Reading substitutions in a minibinder against a clostridial zinc ribbon protein

A phenylalanine on one strand of the target offers a binder two kinds of contact: an aromatic ring to pack against and a backbone open to hydrogen bonds. The target is a zinc ribbon domain-containing protein from Clostridia, and the binder is an 89-residue minibinder with two helices.

Target sequence: MKNIKNKIETIKNDIIKVNNKEYKDIFNNILSVLDDLSKVTEELIVRQESLEENIQYLDEDVTGLQDELFEEVTIEDLIEMDDEFVEINCKNCNKSLFVEKESIDNNKNIPCPFCHNDAI

Starting binder: SIAAAVSHFSGYQAARWFRNIMILNIQIREIKDEIDFLLREERRVEREIARGDTRPLRREYRELRRAIAPLLYELRALFRRLRALYRML

All structures and binding effects here are computed, not measured. The phenylalanine, target F98, is flanked by a loop running through P111 and P113 and by a helix bearing L78, M81 and several acidic residues. Each mutant carries substitutions in the binder and is compared with the parent, the best design so far.

We begin with F18M+Y86I. Binder F18, on helix 1, rests against target P111, C112, P113 and H116. Binder Y86, on helix 2, touches target F85, V99 and E100 and hydrogen-bonds to the F98 backbone. For this pair, the model expects binding to fall sharply, and the parent stays. No reliable pose emerges. Removing both rings may undermine the packing, but their separate roles cannot be resolved.

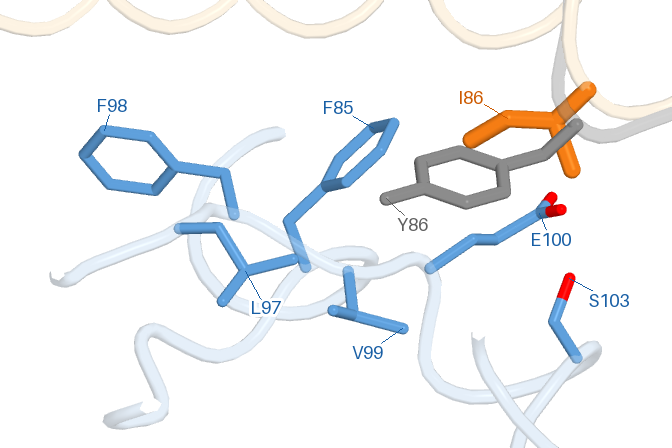
Y86I laid onto the parent's pose near target F85, F98 and V99, with the old side chain gray, the new one orange and target residues blue. Dashes in these pictures mark polar contacts in a single prediction; the text counts only contacts that most of the models share.

R76K changes a helix 2 arginine that lies against target V73. It is predicted to be neutral for binding and is not kept. The lysine still touches V73 and adds a salt bridge to target D77, so one long, positive side chain seems to serve about as well as the other.

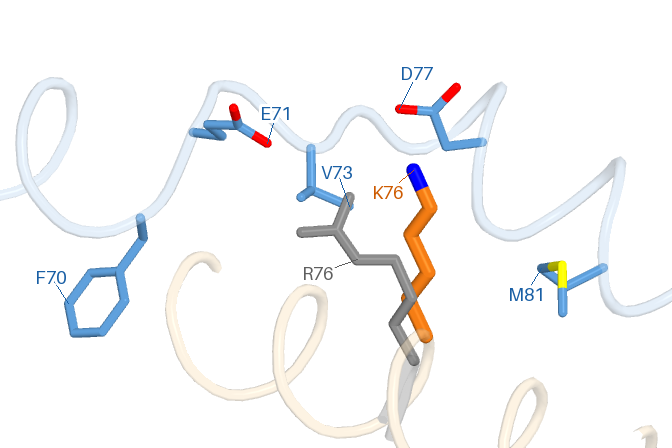
R76K beside target V73, D77 and M81.

In E42F+Y86W, binder E42 on helix 1 starts with no stable target contact, while Y86 lies along the target's F98 strand. Binding is expected to increase, and this mutant becomes the parent. The pose shifts and binder F42 meets target I75. W86 keeps the backbone hydrogen bond and packs against target L97, V99, I110 and P111. The larger indole plausibly helps by spanning strand and loop, though either substitution could be responsible.

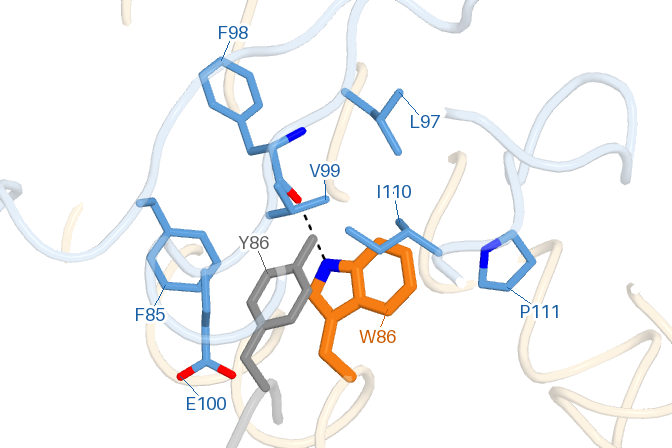
Y86W among target L97, F98, V99, I110 and P111.

N25W+A69W enlarges a residue on each helix. Binder N25 touches target L97 and hydrogen-bonds to the F98 backbone, whereas A69 only grazes target L78. The model expects binding to fall steeply, so the pair is dropped. The mutant cannot be placed with confidence. Crowding or loss of the asparagine's hydrogen bond is a possible cause.

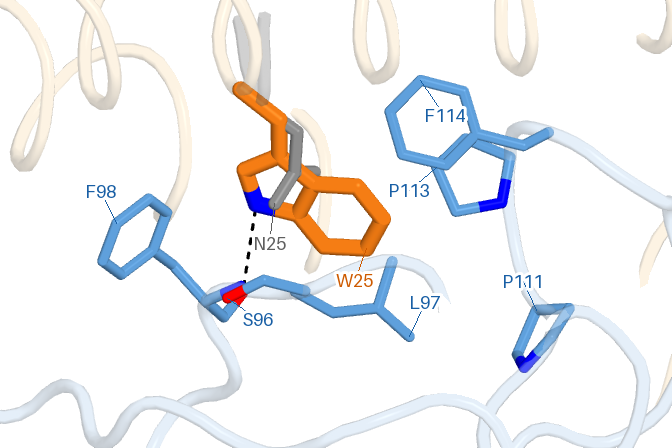
N25W near target L97, F98, P113 and F114.

L82M replaces a helix 2 leucine nestled against target F85 and F98. It is predicted to be detrimental to binding, and leucine stays. Methionine reaches only F85, and binder W86 loses both its contact with target L97 and its hydrogen bond to F98. The branched leucine probably fits between the rings in a way that also steadies its neighbor.

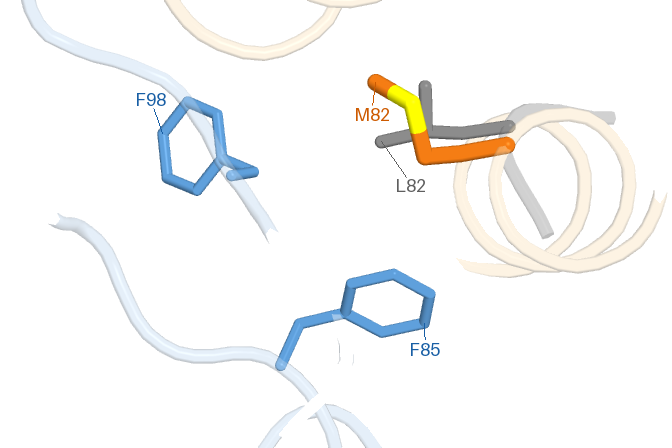
L82M beside target F85 and F98.

I26F+A69V alters binder I26, which touches target F114, and A69, at the fringe of target L78. Binding is expected to stay level with the parent, which is retained. F26 has no lasting contact, while V69 finds target F70, so a loss and a gain may cancel.

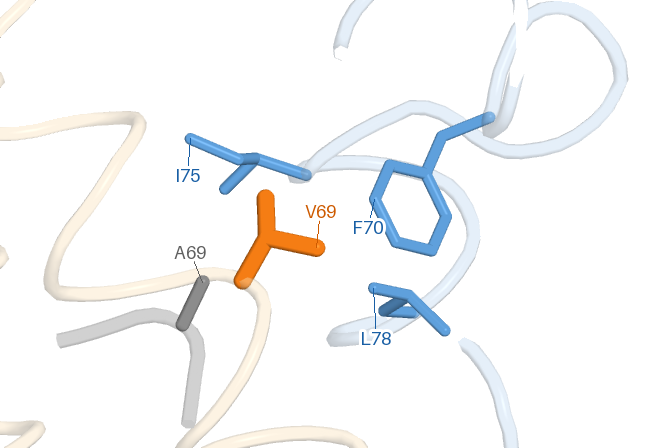
A69V near target F70, I75 and L78.

F18Y adds a hydroxyl to the binder ring lying on target P111, C112, P113 and H116. The model expects binding to hold, and F18 stays. Tyrosine keeps all these contacts except C112, suggesting that the ring does the work and the hydroxyl adds little.

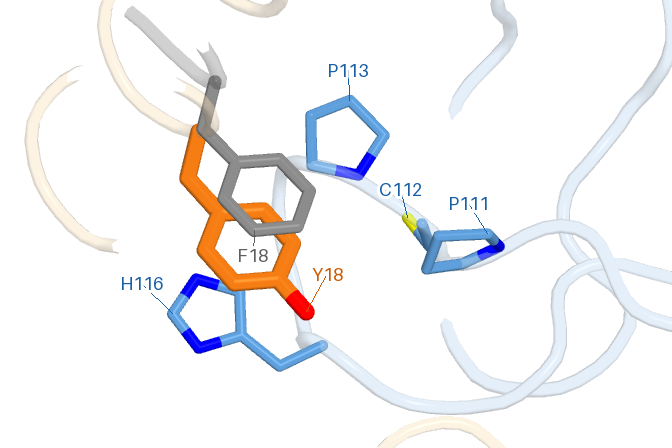
F18Y against target P111, C112, P113 and H116.

A3S+F79Y pairs a change in the binder's N-terminal loop, where A3 has no regular partner, with one on helix 2, where F79 touches target F85 and F98. The pair is predicted to be beneficial for binding and is carried forward. In a shifted pose, S3 packs against target P111 and D118, hydrogen-bonds to D118 and pairs backbone to backbone with H116. Y79 lies among target L78, M81, D82 and F85 and hydrogen-bonds to D82. Either new hydroxyl could help by engaging an aspartate.

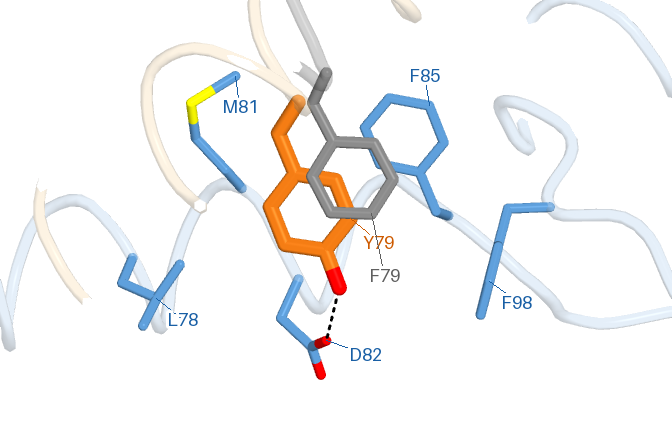
F79Y among target L78, M81, D82, F85 and F98.

I28L moves the branch point of a helix 1 side chain that leans on target F98. Binding is expected to match the parent's, so I28 remains. Leucine touches the same ring, and either aliphatic shape appears adequate.

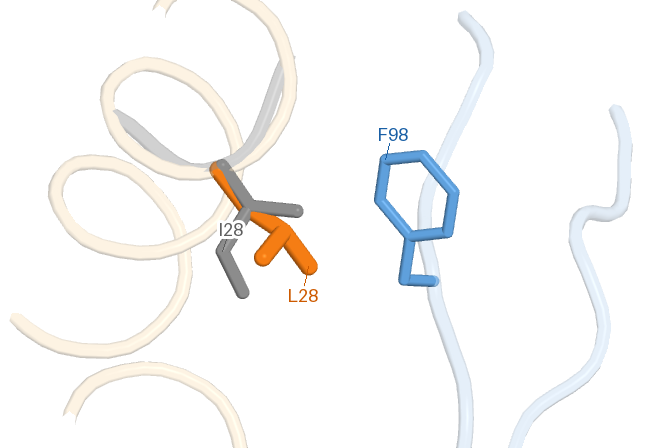
I28L beside target F98.

G52R+Y79F changes a binder loop glycine with no steady partner and removes the hydroxyl that bonds to target D82. The model expects binding to hold, and the parent is unchanged. R52 finds no partner either. F79 packs against target D83, F85 and F98, and binder K32 loses its salt bridge to D82. The hydroxyl thus looks dispensable, which hints that A3S mattered more in the earlier pair, although no mutant tests it alone.

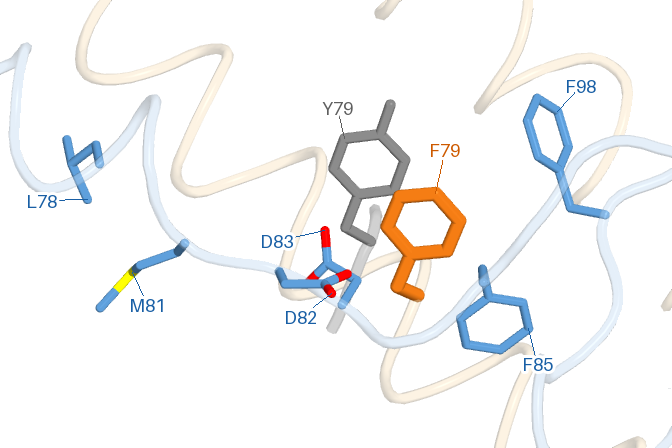
Y79F near target D82, D83, F85 and F98.

In A4S+R80K, binder A4 starts out brushing target D118, while R80 on helix 2 forms a salt bridge with target D77 and touches M81. The pair is predicted to be neutral for binding and is set aside. S4 makes only glancing contacts, and K80 keeps M81 but loses the bridge, which may therefore contribute little.

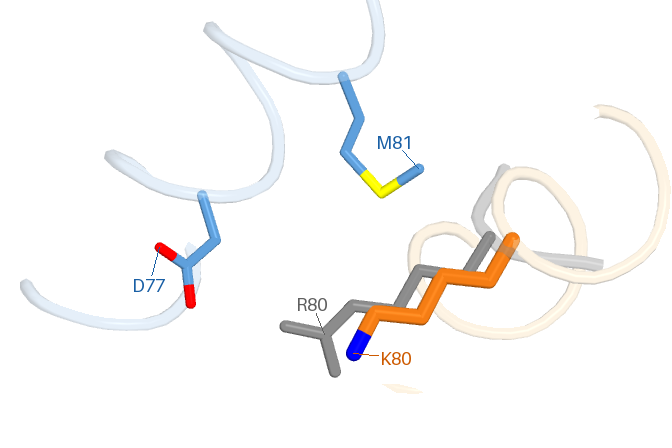
R80K beside target D77 and M81.

L82V+R83F changes neighbors on helix 2. L82 contacts target F85 and F98, and R83 pairs with target E84 and touches E100. Binding is expected to decrease relative to the parent, which stays. V82 scarcely reaches F98, while F83 packs against F85 and E100 without the salt bridge. As with methionine, a poorer fit to F98 is a likely cost, though the lost charge may matter too.

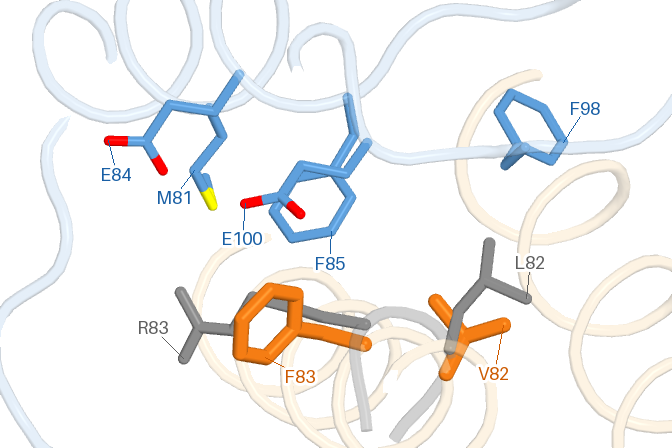
L82V+R83F near target E84, F85, F98 and E100.

R87K+L89Q sits at the binder's C-terminal end. R87 forms salt bridges with target E100 and E102, and L89 rests on target N107 and P111. The model expects a large fall in binding, so neither is kept. K87 has no stable contact, Q89 only skims P111, and the pose shifts, costing binder S1 and S3 their backbone hydrogen bonds to the target loop. One or both original residues may help hold this end of the binder in place.

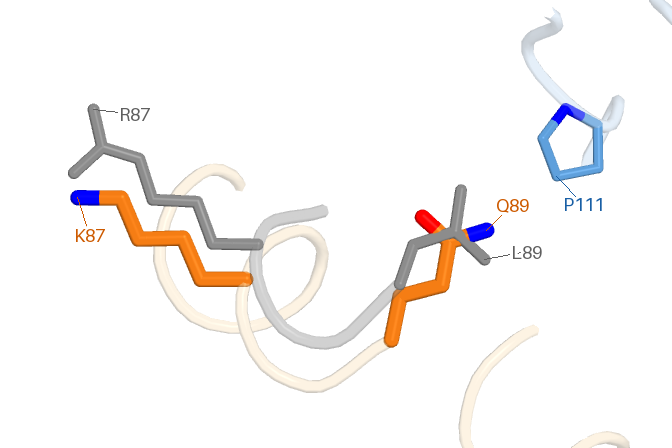
R87K+L89Q near target P111, with the parent laid onto the mutant's pose.

R76F puts a ring in place of the binder arginine, which in the current parent forms a salt bridge with target D77. It is predicted to be beneficial for binding, and the mutant becomes the parent. F76 packs against target V73, D77, L78 and M81. Elsewhere, binder R55 and R66 gain salt bridges to target E52 and D59, while R65 loses one to target E71. Since lysine made no predicted difference here, covering this largely nonpolar patch seems worth more than pairing with its aspartate.

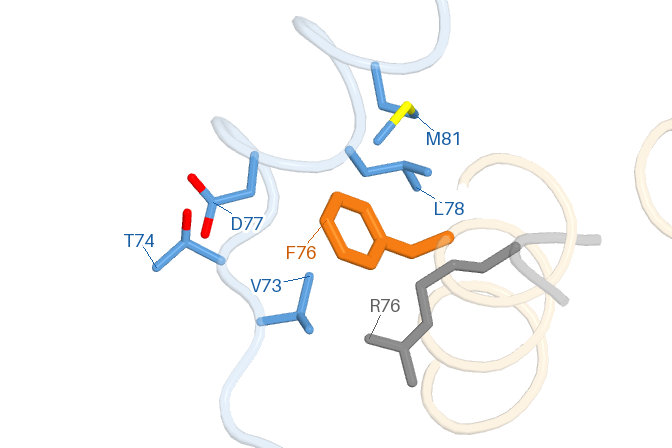
R76F among target V73, D77, L78 and M81.

L72F enlarges a helix 2 leucine that touches target L78. Binding is expected to stay level, and L72 is retained. The ring reaches target I75 as well as L78, and the contacts do not explain why this brings no gain.

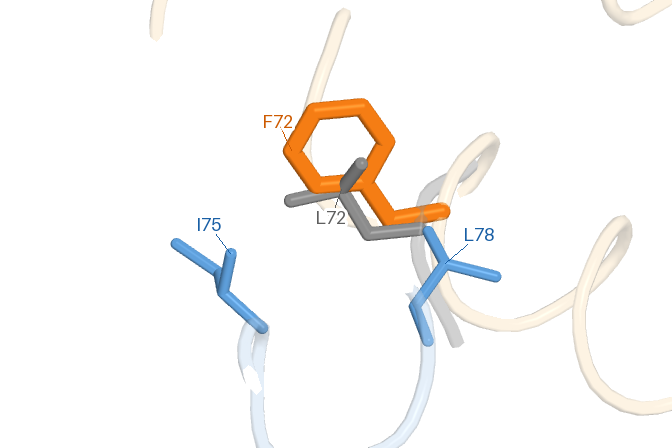
L72F beside target I75 and L78.

Y79F+W86F removes hydrogen-bond donors from helix 2. Y79 bonds to target D82, while W86 bonds to the target F98 backbone and packs against L97, V99, E100, I110 and P111. The model expects binding to fall sharply, and the parent stands. There is no dependable pose to inspect. Because Y79F was tolerated alongside G52R, suspicion falls on W86F, though the parent has since changed and the two may act together.

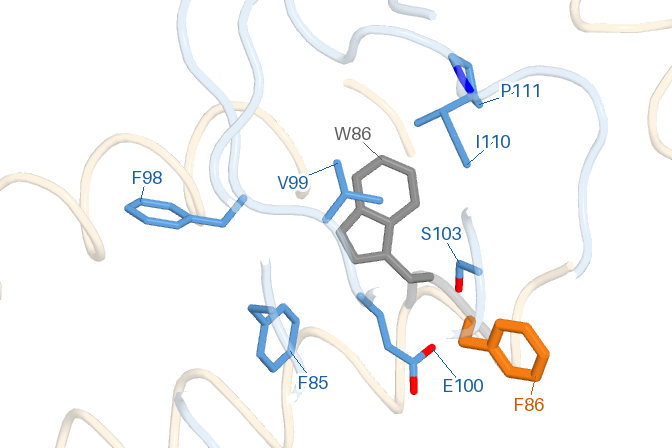
W86F laid onto the parent's pose near target F98, V99, I110 and P111.

The best design overall is the R76F mutant, which carries A3S+E42F+R76F+F79Y+Y86W. It is predicted to bind far better than the starting binder, with a confidently modelled interface.

Final binder: SISAAVSHFSGYQAARWFRNIMILNIQIREIKDEIDFLLREFRRVEREIARGDTRPLRREYRELRRAIAPLLYELFALYRRLRALWRML

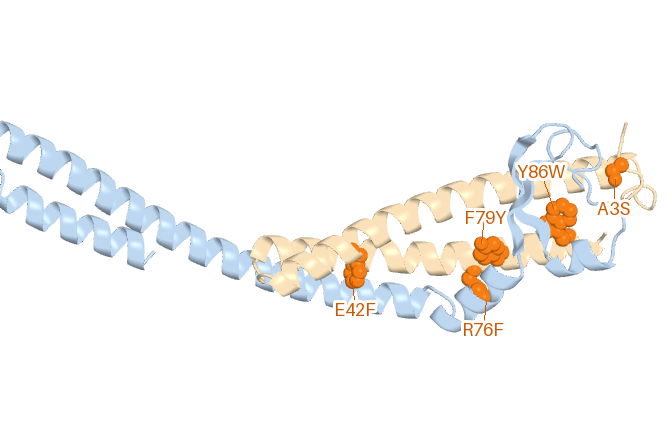
The whole final complex, with the target pale blue, the binder pale orange and side chains that differ from the start as orange spheres.

The predictions favor a binder that surrounds target F98, with leucine at binder position 82, isoleucine or leucine at 28, and hydrogen bonds to the target backbone from N25 and from a donor-bearing aromatic at 86, here tryptophan. On the target's P111 loop, they favor phenylalanine or tyrosine at binder position 18, and probably serine at 3. On the target's L78 helix, they favor phenylalanine over a positive residue at binder position 76 and accept tyrosine or phenylalanine at 79. Binder R83 and R87 meet nearby target glutamates, and L89 covers the loop's edge. Binder F42 has no steady contact in the final model, so its value is uncertain.

The predictions disfavor methionine at binder position 82. With less certainty, because these substitutions came in pairs, they also argue against stripping the ring from 18 or the donor from 86, putting tryptophans at 25 and 69, shrinking L82 while removing the charge at 83, and replacing R87 and L89 together.